Interviewer: A glutamate on one of the target's helices meets two arginines from the starting nanobody. The target is a coenzyme Q-binding protein COQ10 START domain-containing protein, and numbering runs sequentially along each chain, not by an antibody scheme.

Target: MPPGDRCAISRRPDCNAATVRSALRIRMDAPLERVFALAADVERWPEWLPHYRYVRRLPNRAGERRFAMGARRGPIPVRWEAIQRPHPSEGVIEFEHTGGVTRGMQVAWRLSQGDDGVDVTIEHQLSLKWPVIGELVASWVIGPQFVEAIARRTLRRIKQLSEDGLGARADEAAL

Starting nanobody: DVQLQASGGGSVQAGGSLRLSCVASQNISSFFLMGWYRQVPGSQRERVALISDERTEYAGSVEGRFTISRDNAKNSIYLQMNNLKPEDSAVYYCRAINLGDYWGQGTQVTVSS

Here is the predicted structure of the unmutated complex.
Amino acid sequence: MPPGDRCAISRRPDCNAATVRSALRIRMDAPLERVFALAADVERWPEWLPHYRYVRRLPNRAGERRFAMGARRGPIPVRWEAIQRPHPSEGVIEFEHTGGVTRGMQVAWRLSQGDDGVDVTIEHQLSLKWPVIGELVASWVIGPQFVEAIARRTLRRIKQLSEDGLGARADEAAL
Amino acid sequence: DVQLQASGGGSVQAGGSLRLSCVASQNISSFFLMGWYRQVPGSQRERVALISDERTEYAGSVEGRFTISRDNAKNSIYLQMNNLKPEDSAVYYCRAINLGDYWGQGTQVTVSS
Repeated sequence: MPPGDRCAISRRPDCNAATVRSALRIRMDAPLERVFALAADVERWPEWLPHYRYVRRLPNRAGERRFAMGARRGPIPVRWEAIQRPHPSEGVIEFEHTGGVTRGMQVAWRLSQGDDGVDVTIEHQLSLKWPVIGELVASWVIGPQFVEAIARRTLRRIKQLSEDGLGARADEAAL
Repeated sequence: DVQLQASGGGSVQAGGSLRLSCVASQNISSFFLMGWYRQVPGSQRERVALISDERTEYAGSVEGRFTISRDNAKNSIYLQMNNLKPEDSAVYYCRAINLGDYWGQGTQVTVSS
């Protein structure tokens, strides 16, 4: 199911040649709209997710949700800016990285109601091309790997939060 | 602890209007997502309308007839229901979501033909 052999989400003229995609998947035993709200409310993430140092709303043009975000992977800080586009009725949250080491990255959270919970997929899309591939390899290989590791930890923590807030039904869930 | 108090239900003839209110026990700016849902006995609860600080969304069956709104000063959201039809009869619940996920007790809406 990787979209690598399809240009379904890319509008670039040569999308099949230079686009790198990855996906992280997890199941959460919680209502879809609860998972959506926790995943979309990024300004609260530093309160809930220990690997986030800050999320600050940037001055925005009307209707834009722009943020400066800082997190850690171990001792290493990672900073970026992004525009977020939540789509509650579709269960989709999109991010476009507009600044920092991961500028140009497209991220989509896709939430799908299953029989045993909500399937959550985070897709990362990265274009590997101009200005110079050699200079970008070092920056983009290191930066995207750090963002993907942060995203994996974010998914695990949101799973815990979403299931534990409703874990009163189980009584045995722990934080 | 968060409490949501829904009110404003009642009986009305088809074509009429009602306005539902949901008052929260805390500042509603703390909720990322709020909304109205409805349930007919024997059916699953269905989404009617959602509101966040950037957008509103409606079920197709009510779009154009219902309007969700928010009044932060009164810690309330509302559902203005116009041109009501018998199929709109249900118990209506408000919901608010942040780190927690909270439901009101519901208010009955009955639309007679």

How do they fit together?

Designer: That glutamate, target E33, forms salt bridges with binder R47 and R95. Binder F32 rests against the same helix, CDR2 meets target R65 and P86 through S89, and L99 in CDR3 reaches target W48 and L161. All structures and binding effects here are computed, not measured.

Interviewer: Does a variant with binder swaps L50I, D53N, N98Q and G100S gain or lose affinity?

Designer: It loses a great deal of predicted affinity, and no reliable pose emerges. Three of these positions only graze the target, but D53 in CDR2 forms a salt bridge with target R65. Removing that charge is a plausible cause, though not an isolated one.

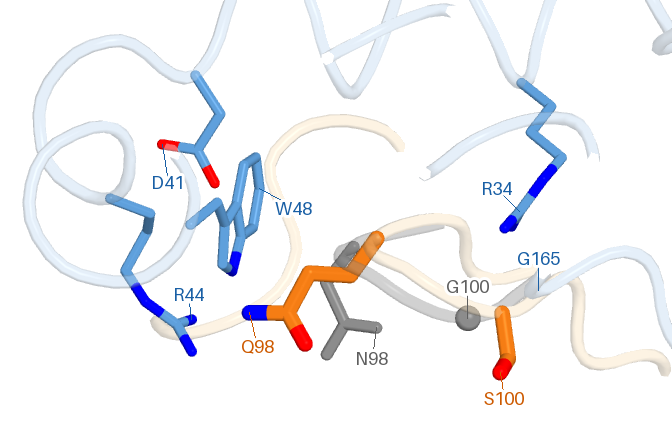
N98Q and G100S near target R34, D41 and W48, with old side chains gray, new ones orange and target residues blue. The close-ups each come from a single predicted structure, whose polar contacts are dashed; the description keeps to bonds found in a majority of the models.

Interviewer: Is N98G worth synthesizing for tighter binding?

Designer: Likely yes: predicted binding improves, making this the running best. In CDR3, N98 brushes target R34 and L38, and glycine adds only a light touch on target A37. Those contacts explain little; perhaps glycine lets the loop settle more comfortably.

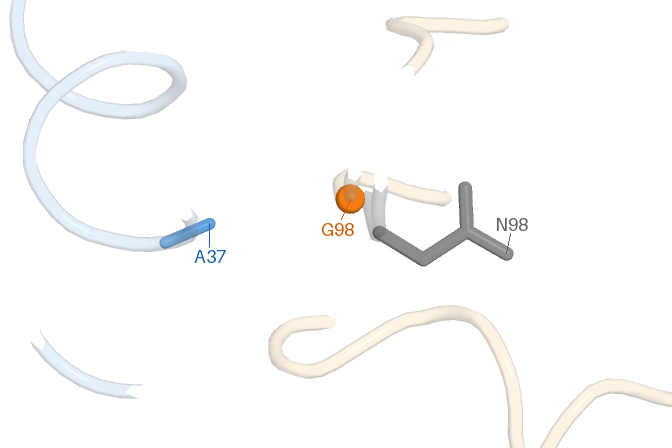
N98G beside target A37.

Interviewer: Suppose I add F32S, E54Q, R55K and E57L. What happens to binding?

Designer: Predicted binding falls sharply, leaving no dependable pose. Serine removes the CDR1 ring lying against target A37, A40, D41 and R65. The CDR2 swaps alter residues that form a salt bridge with target R57 and hydrogen bonds with target P86 and S89. Any of these could matter.

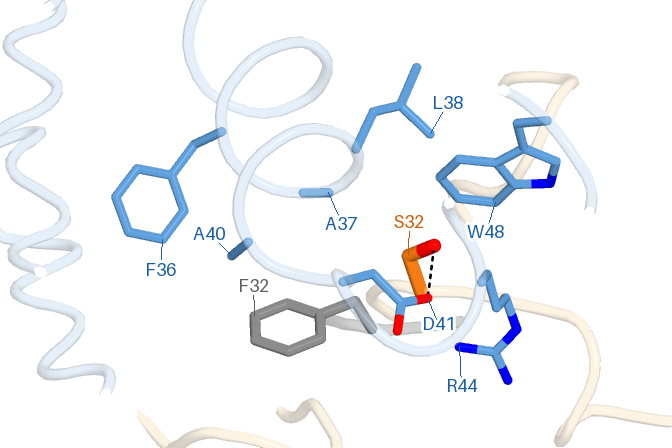
F32S near target F36, A37, A40 and D41.

Interviewer: Do F32V, E57W, R95K and G100W enhance affinity over the running best?

Designer: No, modelled affinity is greatly diminished, and the pose is uncertain. Lysine keeps binder R95's charge but may not reproduce its pairing with target E33. Losing the F32 ring or accommodating two bulky tryptophans could also be responsible.

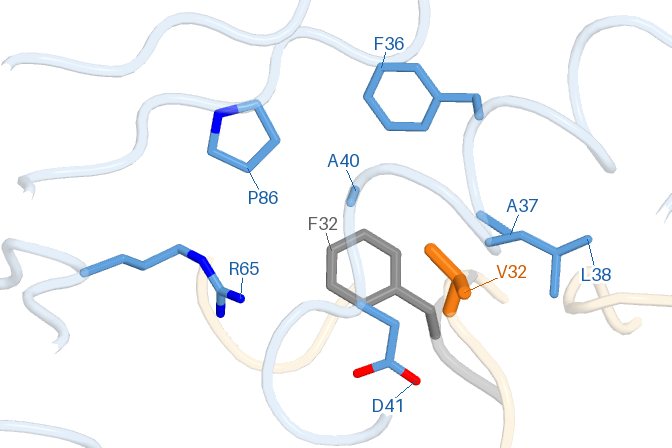
F32V overlaid on the earlier design's pose, near target A37, A40 and R65.

Interviewer: Does E57V alone gain or lose affinity?

Designer: It is predicted to lose affinity. Binder E57 hydrogen-bonds to both the backbone and side chain of target S89. Valine still sits against target P88 and S89, but its side chain cannot make those bonds, a likely cost here. Binder E54 gains packing against target R65, while binder R55 loses its packing against target P86.

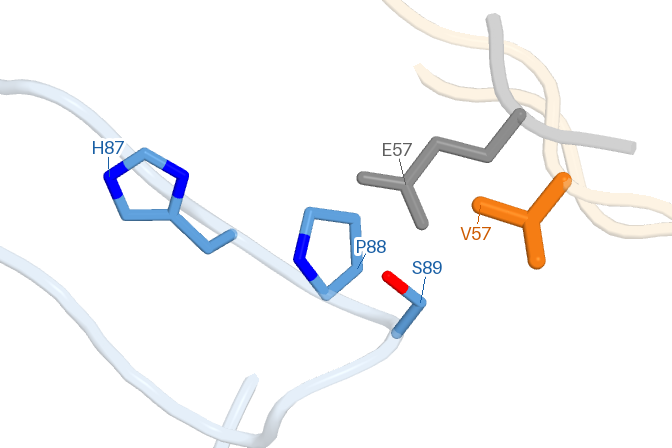
E57V beside target H87, P88 and S89.

Interviewer: Is F32W worth making?

Designer: No, it is expected to bind worse. The larger ring keeps target A37, A40 and D41, adds F36 and P86, and leaves R65. Binder G98 also gains a backbone hydrogen bond to target R34. The contacts don't readily explain the decline, though tryptophan may fit awkwardly against this helix.

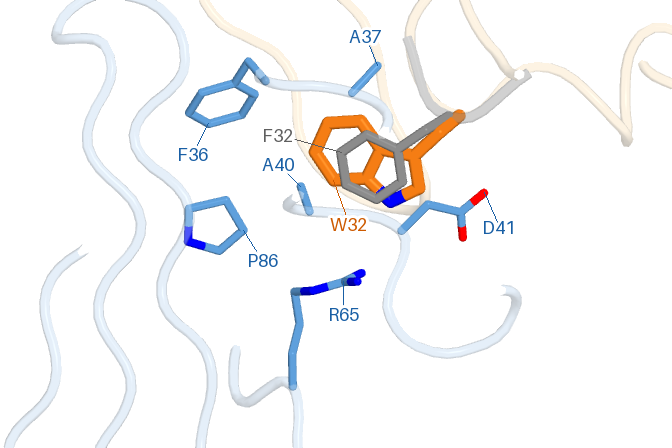
F32W among target F36, A37, A40, R65 and P86.

Interviewer: What happens if I introduce S29Q, S30Q, R95N and G100Y?

Designer: Computed binding drops steeply, with no trustworthy pose. The CDR1 serines only skim target R44, and G100 skims target R34. Binder R95, however, pairs with target E33, and neutral asparagine cannot form that salt bridge. That makes R95N a suspect, although this trial cannot separate the swaps.

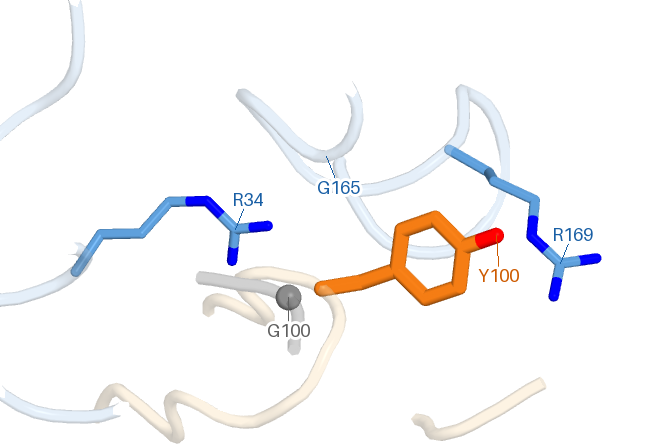
G100Y near target R34, G165 and R169.

Interviewer: Is affinity enhanced with F32N, E54P, G98A and G100K?

Designer: No, it is diminished in the prediction. Of the ring's former partners, N32 keeps only target A40. P54 trades the salt bridge with target R57 for packing against target R65, A98 remains a light contact, and K100 finds no steady partner.

CDR2 seems to rearrange: binder S52 and R55 gain packing along target P86 to P88, but the salt bridge from binder D53 to target R65 disappears, as do R55's contacts with target P86.

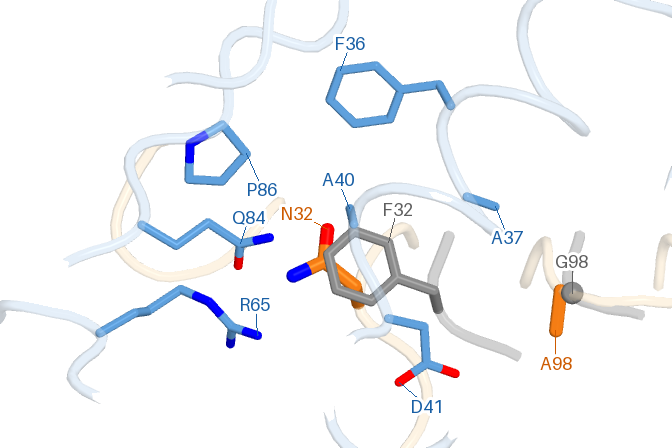
F32N and G98A with target A37, A40, R65 and P86.

Interviewer: Do S29Q, S30D and F32R bring a gain or a loss?

Designer: A large predicted loss, without a credible pose. The serines are marginal contacts near target R44, whereas F32 covers target A37 and A40. A flexible, charged arginine probably suits those small nonpolar residues poorly, though the other swaps may contribute.

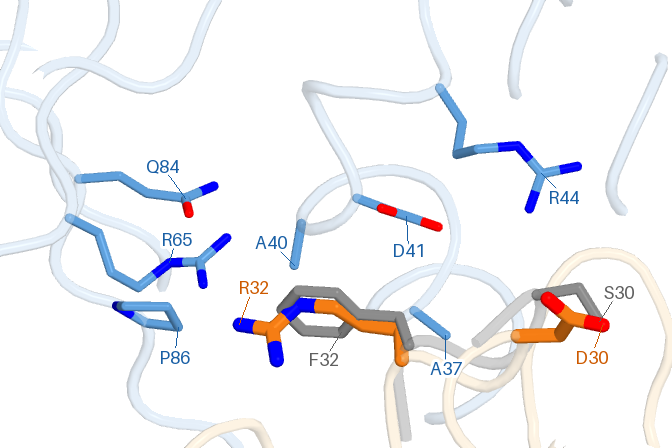
F32R and S30D near target A37, A40, D41 and R44.

Interviewer: Would S29T, F32I, D53N and R55G be worth synthesizing together?

Designer: No, that variant is expected to bind far worse, and its placement is unresolved. Isoleucine stays hydrophobic but lacks a flat ring. D53N removes a charge close to the like-charged target E43, but that charge also pairs with target R65. R55G deletes an arginine that hydrogen-bonds to target P86's backbone. No single swap can be blamed.

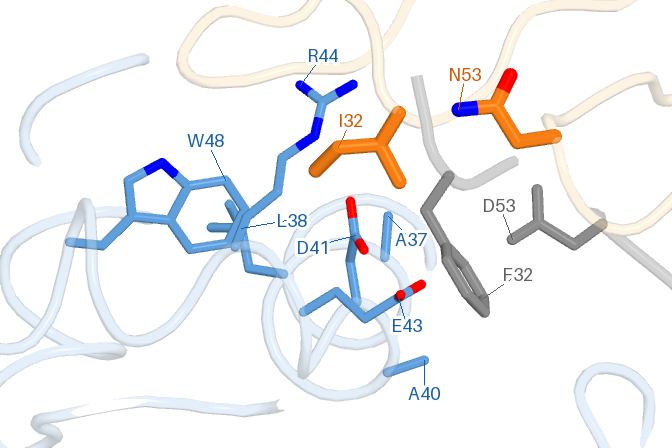
F32I and D53N near target A37, A40, D41 and E43.

Interviewer: Say I introduce E54F, L99Y and G100S. How does binding respond?

Designer: Predicted binding increases, and all three join N98G in the running best. F54 gives up the salt bridge with target R57 to lie against target R65, P86 and P88; prolines often make good partners for aromatic rings. Y99 keeps the backbone hydrogen bond to target R34 and the contact with W48, and reaches target L161, as leucine does in the starting design.

S100 has no stable contact. Binder R47 gains some packing, while binder F32, R55 and I97 lose some. The two new rings plausibly drive the gain, but neither is tested alone.

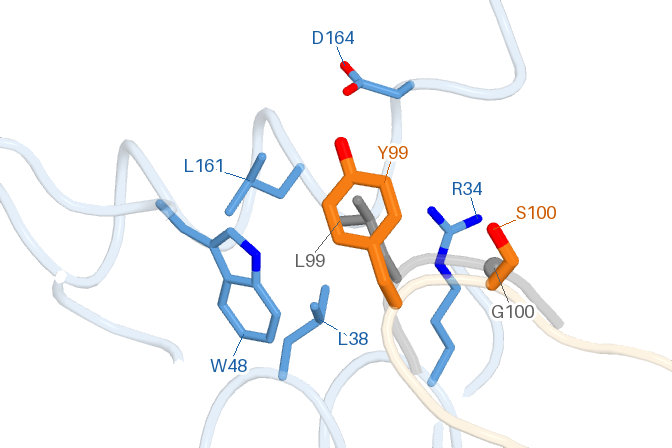
L99Y and G100S near target R34, W48 and L161.

Interviewer: Does combining F32M, L50M and I97R enhance affinity?

Designer: No, predicted affinity is much diminished, and no pose is convincing. Binder I97 sits against target E33, so arginine might look attractive, but it could crowd the two binder arginines already there. Methionine also removes the ring at position 32, while L50 has only a glancing contact with target P88 to lose.

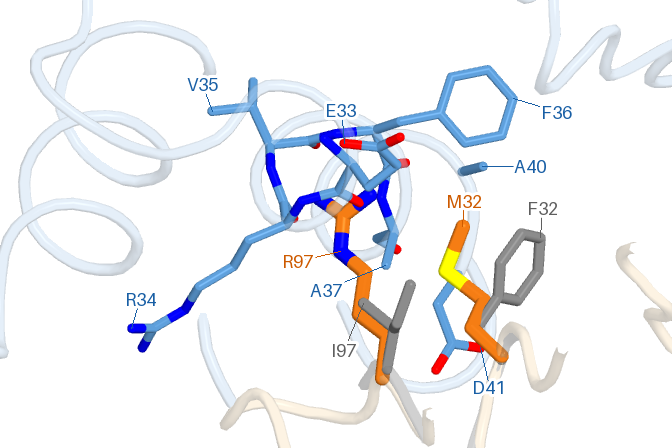
F32M and I97R overlaid on the earlier design's pose, near target E33, F36 and A37.

Interviewer: With F32G, E57D and Y99R, is affinity gained or lost?

Designer: Heavily lost, by prediction, and the binder cannot be placed reliably. Two rings disappear, one from the target helix and one from target W48 and L161. Aspartate keeps binder E57's charge but may fall short of target S89. The damage could be shared.

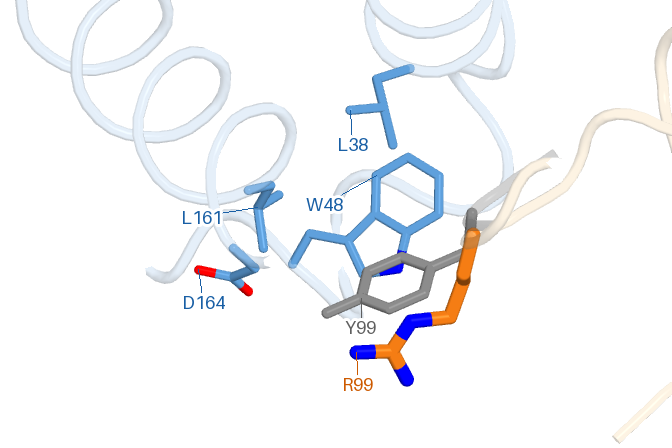
Y99R overlaid on the earlier design's pose, near target L38, W48 and L161.

Interviewer: Is L33D worth making for tighter binding?

Designer: No, it is predicted to bind far worse, with no settled pose. Binder L33, in CDR1, rests against target P88. Aspartate would probably bury an unpaired charge against that nonpolar surface, paying to shed water with little in return.

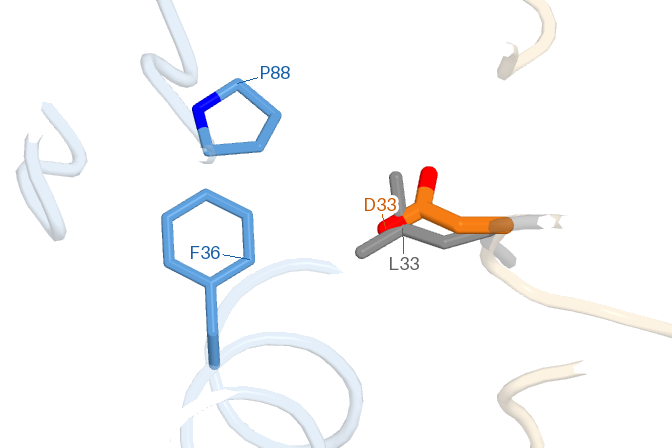
L33D overlaid on the earlier design's pose, beside target F36 and P88.

Interviewer: What happens to binding with F32Y, L33F, E57V and S100G?

Designer: Modelled binding increases, and all four enter the running best. Y32 keeps target F36, A37, A40 and D41. F33 holds target P88 and extends to F36 and A37, spanning two parts of the site. V57 only brushes target P88 and S89, and G100 grazes target R34 and L166. Binder R55 exchanges its hydrogen bond to target H87 for packing against P88, and binder R47 loses its packing against target S89.

F33's wider reach is an appealing but unproven explanation. E57V is unfavorable alone in an earlier background, so its companions may be compensating.

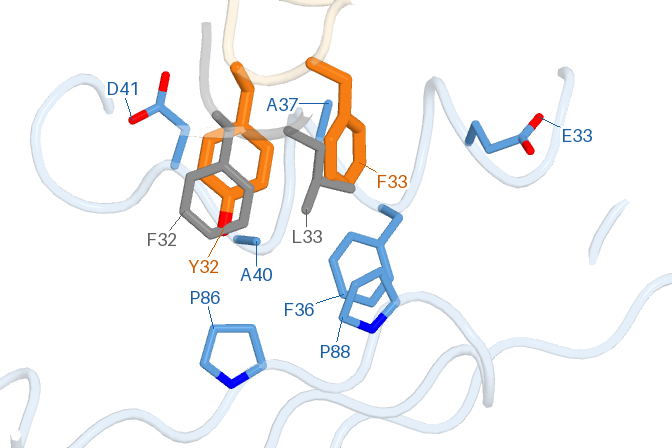
F32Y and L33F among target F36, A37, A40 and P88.

Interviewer: Does D101E show enhanced affinity over the running best?

Designer: No, computed affinity is sharply diminished, and the pose becomes doubtful. Binder D101, in CDR3, only lightly meets target P31, R34 and L166, and glutamate adds just one methylene group. The contacts don't account for so large an effect.

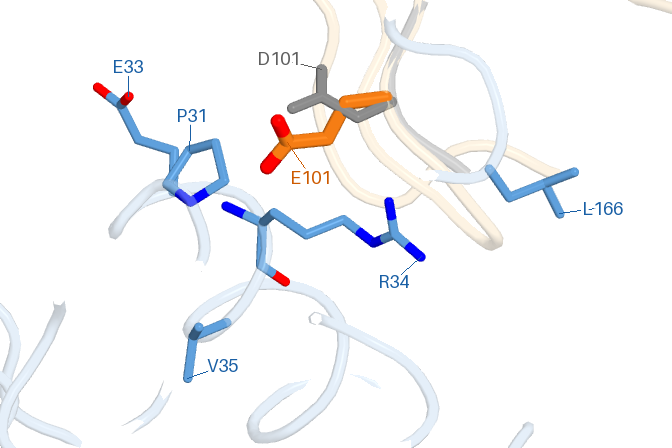
D101E overlaid on the earlier design's pose, near target P31, R34 and L166.

Interviewer: Which design is best overall?

Designer: The one carrying F32Y, L33F, E54F, E57V, N98G and L99Y. It is predicted to bind far better than the start, with moderate confidence in its interface.

Final sequence: DVQLQASGGGSVQAGGSLRLSCVASQNISSFYFMGWYRQVPGSQRERVALISDFRTVYAGSVEGRFTISRDNAKNSIYLQMNNLKPEDSAVYYCRAIGYGDYWGQGTQVTVSS

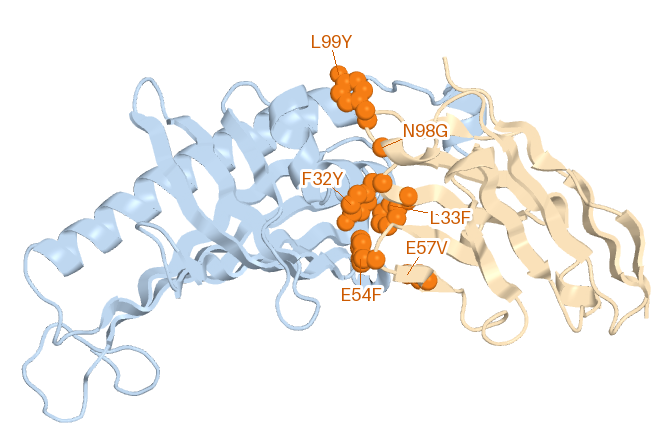
The final complex, with the target pale blue, the binder pale orange and side chains that differ from the start as orange spheres.

Interviewer: What does this target want from a binder?

Designer: The predictions favor aromatic packing: tyrosine or phenylalanine at binder position 32 over target A37 and A40, phenylalanine at 33 between target F36 and P88, phenylalanine at 54 against target P86 and P88, and tyrosine at 99 against target W48 and L161. Around target E33, the favored design has salt bridges from binder R47 and R95, a hydrogen bond from framework Y37 and packing from I97.

They also favor glycine at binder 98 and aspartate at 101. Avoid L33D, F32W and D101E, each unfavorable alone, and treat E57V as dependent on context. Combinations that strip the ring from binder 32 or replace D53 or R95 also fare poorly, though those swaps are never isolated.